The target is tubulin-specific chaperone A from Saccharomycetales, a helical protein that assists in the folding of β-tubulin. The site is a helical surface on which acidic side chains are interspersed with basic, polar and hydrophobic ones, and the binder is a 70-residue minibinder.

Target sequence: MVSTIQIKSNALQRLLKDKKLYKEELREHEDTVADLQGKLKIDESNEELQYTLKNAIKIKDETQRLILNVNGKVREVLQDLKEYVGSHPGESSDAIKKLIIEADKEARL

Starting binder sequence: SVREAVAELRRIPPSAIPPSESSVAKLTEIYRAASKSGNADFRKYAMRYVIRRLKNLGEDVSELEGELNQ

Predicted complex (target, then binder):
């Protein structure tokens, strides 16, 4: 049987993991856009390259929006967990306290 | 299409994909379809992307990474 505090902490951990993955993907998309921009500077009239760059920017922007969405969910779930811990202080473990510290730092970014 | 499959995958949070054999099979299928794409930029992007999602499920992707780097 999974406790209420474990359900809330698991939800927060999943969101933090999602945000981490999306940030890694964003970094890759940013690198791709920069690389394509560099190629286009020396082959400015390449229509296929222009199209590829436009799509890469669209994917990068989509990933940025996904990160904003996940970060909003992190803040919501973190606040919910903090309120629960405040009402049930005997249920909090060292692992949950560390999770809250990590999530609080991540939510500010 | 492989492009559509990857686009749909991008919209699914990694945590929403259950760590099941059927999820792994579906992702592996997308990887294999992507590896046959004639567009080198898309092929490498899509293969790399799916490998990342398989890693997130806890899969050993060393063989797939080797194929990507050929």
């Amino acid at each position: 049987m999974v406790s209420t505090i474990q359900i809330k902490s698991n939800a927060l951990q999943r969101l933090l993991k999602d945000k981490k993955l999306y940030k890694e993907e964003l970094r890759e998309h940013e690198d791709t856009v920069a690389d394509l921009q560099g190629k286009l500077k020396i082959d400015e009239s390449n229509e296929e390259l222009q199209y590829t760059l436009k799509n890469a920017i669209k994917i990068k922007d989509e990933t940025q929006r996904l990160i904003l969405n996940v970060n909003g969910k992190v803040r919501e779930v973190l606040q919910d967990l903090k309120e629960y811990v405040g009402s049930h202080p005997g249920e909090s473990s060292d692992a949950i306290k560390k999770l809250i510290i990590e999530a609080d730092k991540e939510a500010r970014l | 299409s492989v492009r559509e499959a990857v686009a749909e995958l991008r919209r699914i949070p990694p945590s929403a994909i259950p760590p099941s054999e059927s999820s792994v099979a579906k992702l592996t299928e997308i990887y294999r379809a992507a590896s046959k794409s004639g567009n080198a930029d898309f092929r490498k992007y899509a293969m790399r992307y799916v490998i990342r999602r398989l890693k997130n499920l806890g899969e050993d992707v060393s063989e797939l990474e080797g194929e990507l780097n050929q």

All structures and binding effects here are model predictions, so experiments could show something different. Each design makes one substitution in the baseline, the best binder up to that point.

## Design 1: Pro13Trp

Pro13Trp replaces a loop proline that lightly contacts target Asp18 and Tyr22. The predicted effect on affinity is detrimental. The variant cannot be placed reliably on the target, so its contacts are unknown. Tryptophan may be too bulky here, or the loop may need proline's rigidity.

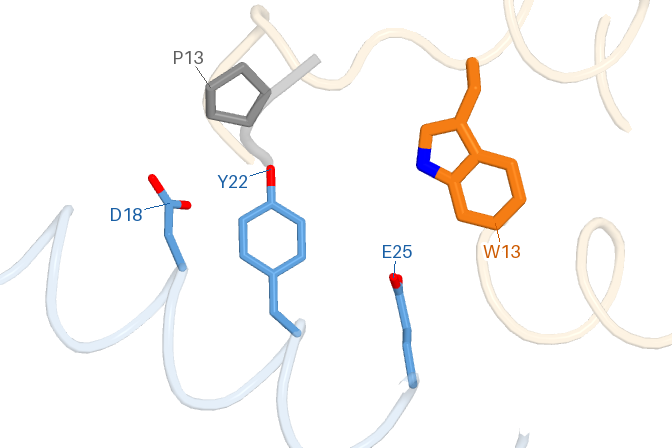
Pro13Trp overlaid on the baseline pose, with the old side chain in gray, the new one in orange, and target Asp18, Tyr22 and Glu25 in blue. The close-ups each come from a single predicted structure, whose polar contacts are dashed; only those that persist from model to model count as bonds in the text.

## Design 2: Arg48Tyr

In helix 3, Arg48Tyr changes an arginine that grazes target Glu28. With tyrosine in the sequence, affinity is expected to be much lower. No dependable binding geometry emerges. So faint a contact hardly explains the loss, although a positive charge near this acidic surface may help at a distance.

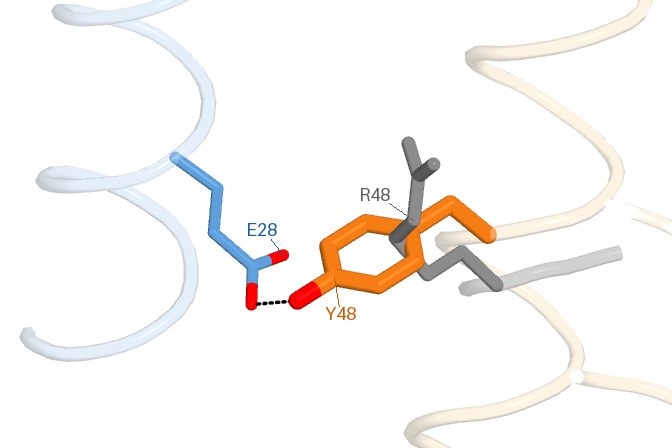
Arg48Tyr beside target Glu28.

## Design 3: Arg53Ile

Arg53Ile puts a branched hydrocarbon in place of the helix 3 arginine that forms a salt bridge with target Glu25. The substitution makes the modelled binding weaker. The resulting complex is uncertain, but isoleucine cannot pair with a carboxylate, which is the likely cost.

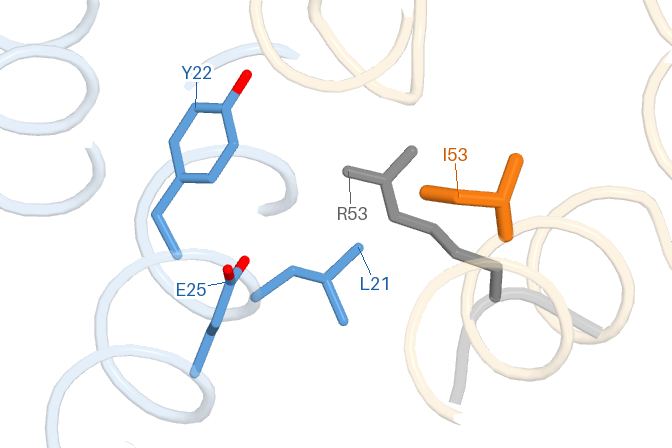
Arg53Ile with target Leu21, Tyr22 and Glu25.

## Design 4: Tyr45Gln

Tyr45Gln replaces a helix 3 ring that rests against target His29. The prediction flags an affinity gain, and this design becomes the baseline. Gln45 only brushes target His29, Thr32 and Ile59, while binder Arg52 loses its packing against target Leu21. These contacts do not explain the gain, though a slimmer, flexible side chain may be easier to accommodate.

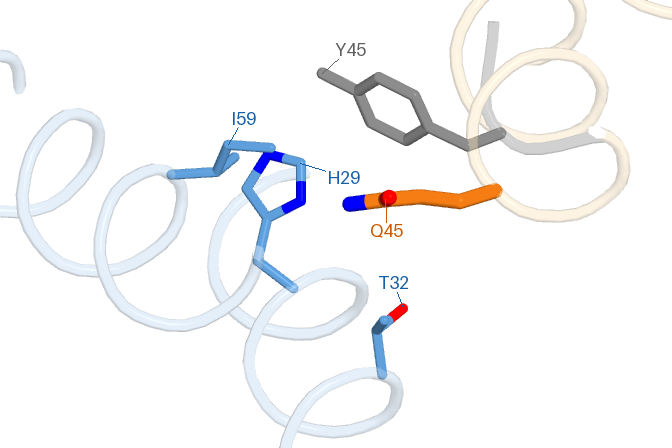
Tyr45Gln among target His29, Thr32 and Ile59.

## Design 5: Ile12Arg

Ile12Arg adds a charge at a loop position in marginal contact with target Tyr22. The computed effect on affinity is unfavorable. Arginine makes the same slight contact, leaving the cause unclear; isoleucine perhaps supports the shape of the loop.

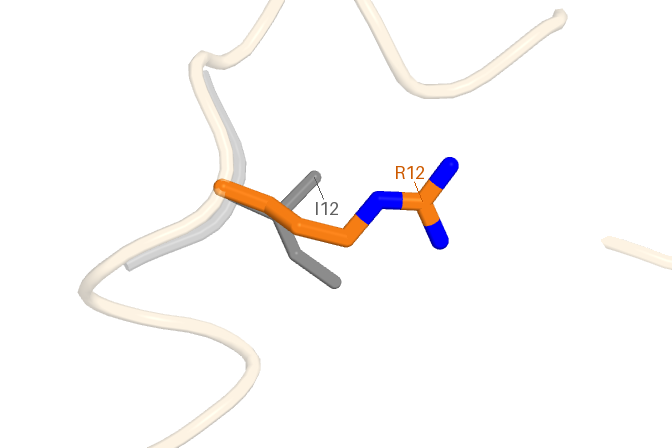
Ile12Arg in the binder loop.

## Design 6: Asp41Val

Asp41Val removes a helix 3 carboxylate that pairs with target Lys39 but also lies near the like charge of target Asp35. Once valine is present, predicted affinity is much higher, and the substitution is carried forward.

Val41 sits against target Thr52. Binder Arg11 gains packing with target Glu62 and binder Tyr49 a hydrogen bond to target His29, while binder Asn56 loses its packing with target Leu21. Relief of repulsion and the new nonpolar contact probably outweigh the lost salt bridge.

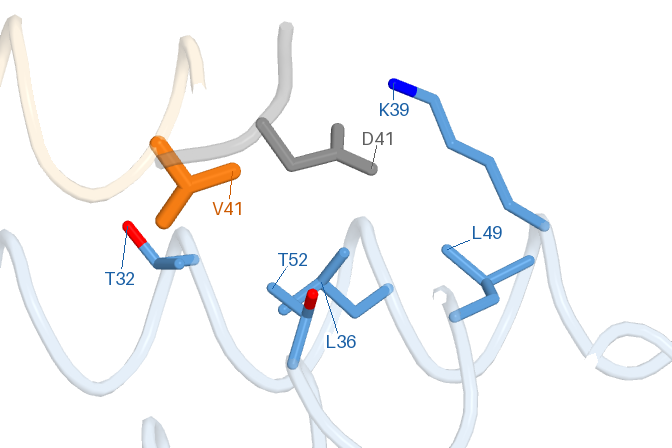
Asp41Val with target Thr32, Leu36, Lys39, Leu49 and Thr52.

## Design 7: Gln45Asp

Gln45Asp alters a glutamine that, in the current baseline, hydrogen bonds to target His29 and lies against both His29 and Ile59. The prediction points to a large affinity loss. Aspartate keeps the hydrogen bond but not the packing. Binder Arg10 and Arg11 lose contacts with target Glu62, and binder Tyr49 its hydrogen bond to target His29. A short, negative side chain probably suits this acidic region poorly.

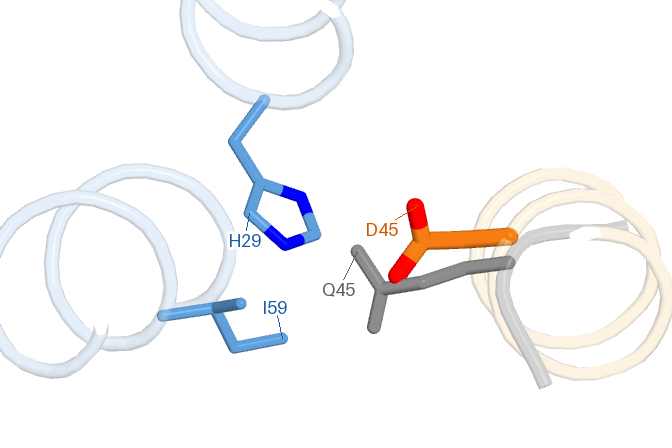
Gln45Asp beside target His29 and Ile59.

## Design 8: Arg10Phe

In helix 1, Arg10Phe replaces an arginine that leans on target Ile59 and forms a salt bridge with target Glu62. This design is predicted to bind far more weakly. Its position on the target is unresolved. Phenylalanine could offer nonpolar contact, but may lack the charge and flexibility that this position requires.

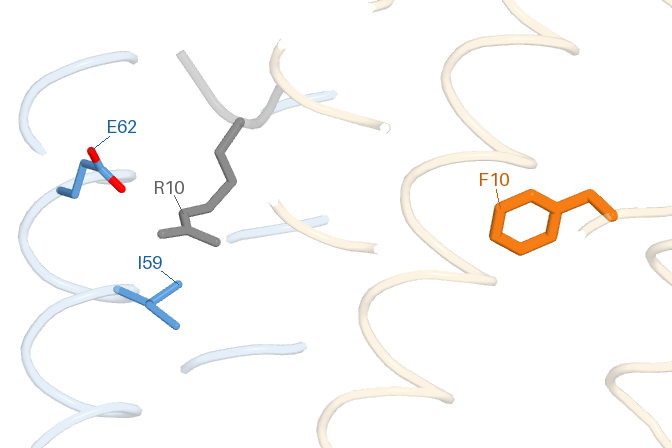
Arg10Phe overlaid on the baseline pose, with target Ile59 and Glu62.

## Design 9: Ser15Arg

Ser15Arg enlarges a loop serine that nestles against target Arg14 and hydrogen bonds to target Asp18 through both backbone and side chain. The expected effect on affinity is strongly detrimental. Arginine contacts both residues and forms a salt bridge with Asp18, but the serine's hydrogen bonds disappear. Binder Arg11 and Arg52 also lose their salt bridges to target Glu62 and Glu24, respectively, suggesting that the added bulk disturbs how the binder sits.

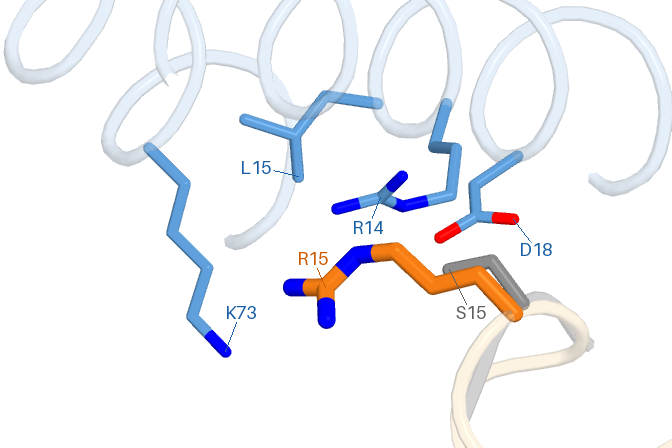
Ser15Arg with target Arg14, Leu15, Asp18 and Lys73.

## Design 10: Lys36Arg

Lys36Arg exchanges basic residues at a helix 2 position that has no persistent contact with the target. With arginine in place, computed affinity is about the same, and the baseline is retained. The new side chain also stays out of the interface, which probably explains the tolerance.

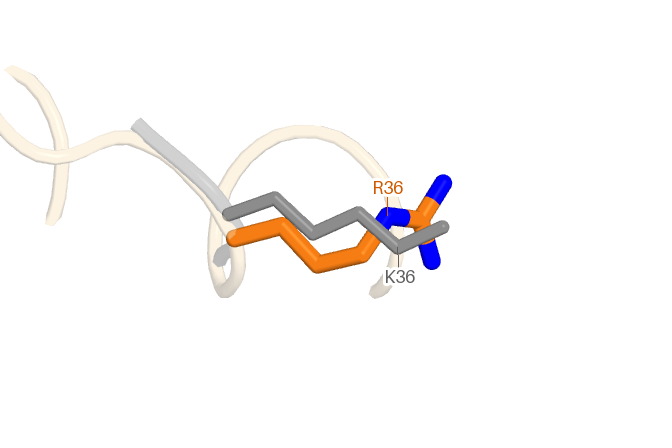
Lys36Arg on the binder.

## Design 11: Arg53Asn

Arg53Asn puts a short, neutral amide at the position that pairs with target Glu25. The substitution makes predicted binding much worse. Asparagine finds no lasting partner. Binder Arg10 leaves target Ile59 and engages target Glu25 and Thr63, binder Arg11 releases target Glu62, and binder Arg52 regains target Leu21. This rearrangement apparently cannot compensate for the original salt bridge.

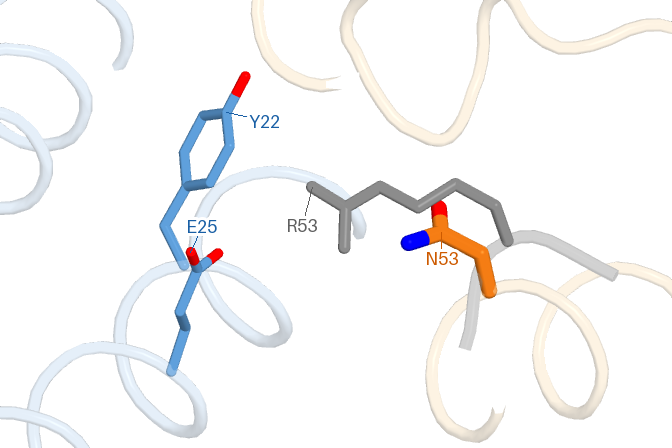
Arg53Asn near target Tyr22 and Glu25.

## Design 12: Pro14Ile

Pro14Ile replaces the loop proline seated against target Asp18, Leu21 and Tyr22. A loss of affinity is predicted. Isoleucine keeps the packing with Leu21 and Tyr22 but not Asp18. Binder Arg52 gains contact with target Leu21, while binder Arg11 loses packing with target Glu62 and binder Gln45 its hydrogen bond to target His29. The compact proline ring probably fits this patch better and steadies the loop.

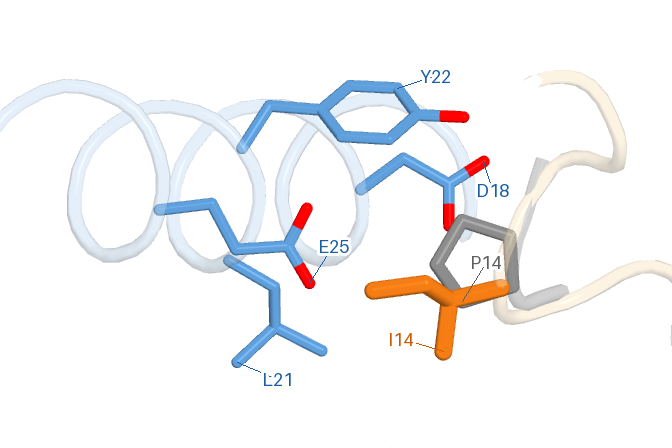
Pro14Ile with target Asp18, Leu21, Tyr22 and Glu25.

## Design 13: Arg11Asn

Arg11Asn shortens a helix 1 residue that both lies against target Glu62 and forms a salt bridge with it. The modelled effect on affinity is severely detrimental. Asparagine makes no stable target contact, and binder Gln45 and Tyr49 lose their hydrogen bonds to target His29. Engaging Glu62 from here seems to require arginine's reach, its charge, or both.

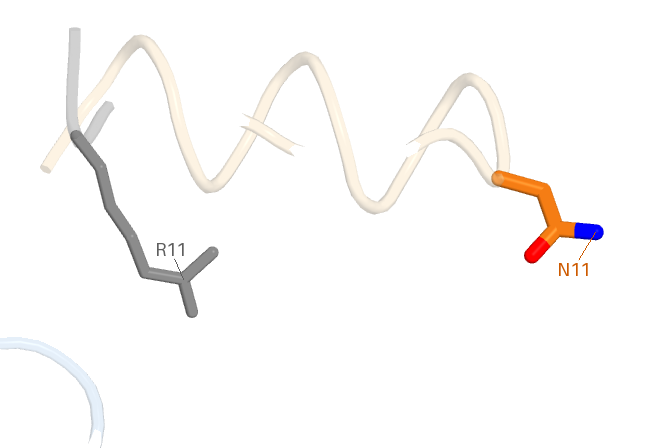
Arg11Asn, with the baseline binder overlaid on the new pose.

## Design 14: Tyr49Leu

Tyr49Leu replaces a helix 3 tyrosine that rests against target Glu25 and His29 and hydrogen bonds to the latter. With leucine in the sequence, affinity is expected to be higher, and this design becomes the baseline.

Leu49 only skims Glu25. Binder Asn56 regains packing with target Leu21, whereas binder Arg10 loses its salt bridge to target Glu62 and binder Gln45 its hydrogen bond to His29. The contacts alone do not account for the gain; removing a bulky ring may let helix 3 settle more comfortably.

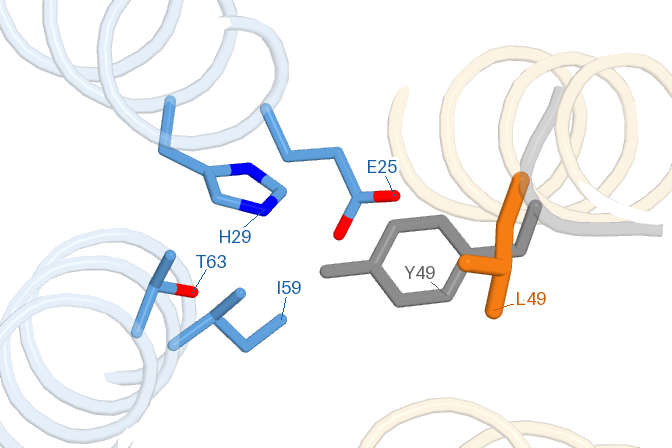
Tyr49Leu with target Glu25, His29, Ile59 and Thr63.

## Design 15: Val41Asp

Val41Asp restores the starting residue where valine meets target Thr52. The reversion makes computed binding weaker. Aspartate still lies against Thr52, so no lost contact explains the result. In agreement with Design 6, a nonpolar side chain appears preferable, perhaps because partly shielding a carboxylate from water is costly.

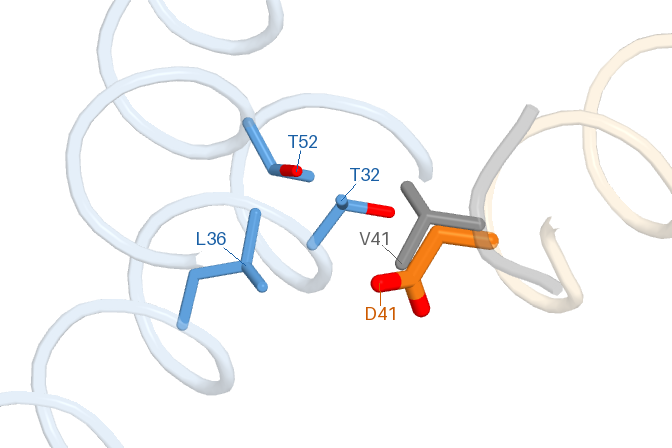
Val41Asp with target Thr32, Leu36 and Thr52.

## Design 16: Asn56Arg

Asn56Arg lengthens a helix 3 residue that hydrogen bonds to target Lys17 and contacts target Leu21. The prediction indicates little change in affinity, and the baseline keeps asparagine. On the target, arginine hydrogen bonds to the Arg14 backbone, lies along Lys17 and pairs with Asp18. Binder Arg48 also gains a salt bridge to target Glu28. These additions may merely offset the lost contacts and the cost of ordering a long side chain.

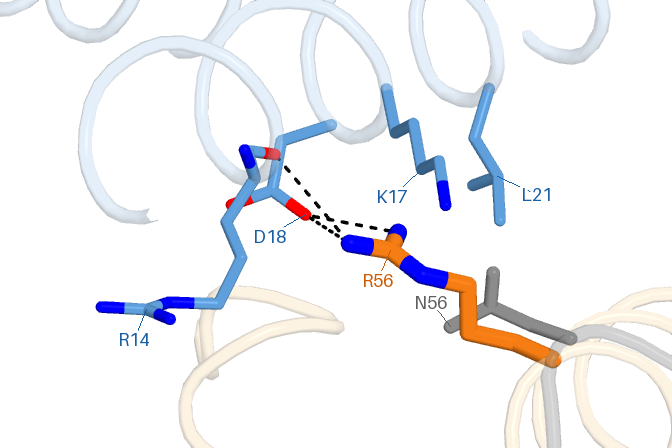
Asn56Arg with target Arg14, Lys17, Asp18 and Leu21.

## Design 17: Arg48Lys

Arg48Lys swaps one basic residue for another at the fringe of target Glu28. No appreciable effect on affinity is expected, and the baseline stands. Lysine keeps the same glancing contact. Set beside Arg48Tyr, this suggests that a flexible, positive side chain matters more than its exact identity.

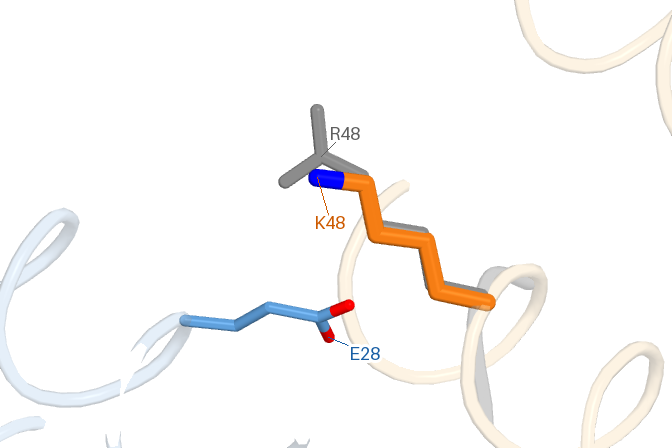
Arg48Lys beside target Glu28.

## Design 18: Arg53Val

Arg53Val introduces a small hydrophobic residue where arginine pairs with target Glu25. Once valine is in place, predicted affinity is much lower. Valine has no sustained contact with the target. Binder Arg52 picks up a salt bridge to Glu25, but a charge supplied from the neighboring position appears to be a poor replacement.

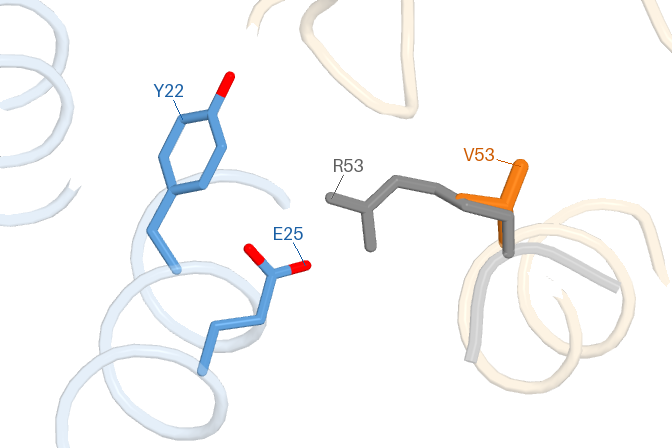
Arg53Val near target Tyr22 and Glu25.

## Design 19: Arg53Gln

Arg53Gln replaces the same partner of target Glu25 with a fairly long, polar, uncharged residue. The prediction flags a large affinity loss. No reliable arrangement of the complex is found. Since isoleucine, asparagine and valine also fall short, the missing positive charge is the likeliest common cause.

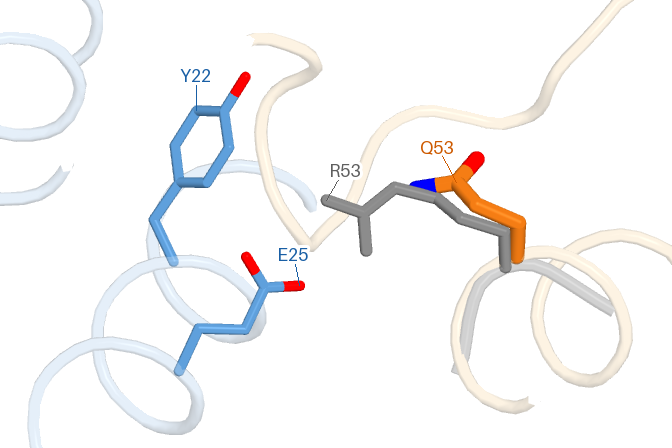
Arg53Gln overlaid on the baseline pose, with target Tyr22 and Glu25.

## Final design and site preferences

The best binder overall is Design 14, which carries Asp41Val, Tyr45Gln and Tyr49Leu. It is predicted to bind far better than the starting design, and its interface is modelled with confidence.

Final binder sequence: SVREAVAELRRIPPSAIPPSESSVAKLTEIYRAASKSGNAVFRKQAMRLVIRRLKNLGEDVSELEGELNQ

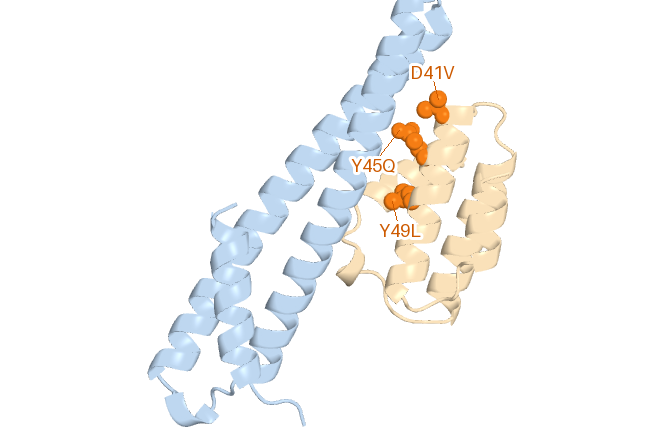
The final complex, with the target in pale blue, the binder in pale orange, and the side chains that differ from the start as orange spheres.

The predictions favor long, positive side chains facing the target's glutamates. Binder Arg53 pairs with target Glu25 and binder Arg11 with target Glu62, while binder Arg52, which is never varied, bridges to target Glu24 and Glu28. Arginine is also preferred to phenylalanine at binder position 10, against target Ile59, and position 48 accepts either arginine or lysine.

In the binder loop, the predictions favor compact residues: Pro14 against target Asp18, Leu21 and Tyr22, and Ser15 hydrogen bonded to Asp18, with binder Ile12 and Pro13 retained. Along helix 3, they favor nonpolar valine at position 41 against target Thr52, and neutral side chains slimmer than tyrosine at positions 45 and 49, namely glutamine and leucine. Binder position 56, beside target Lys17, takes asparagine or arginine about equally well.

The predictions argue against removing the positive charge at binder positions 10, 11, 48 or 53, placing aspartate at 41 or 45, and adding bulk to the loop, even when the larger residue offers a new salt bridge.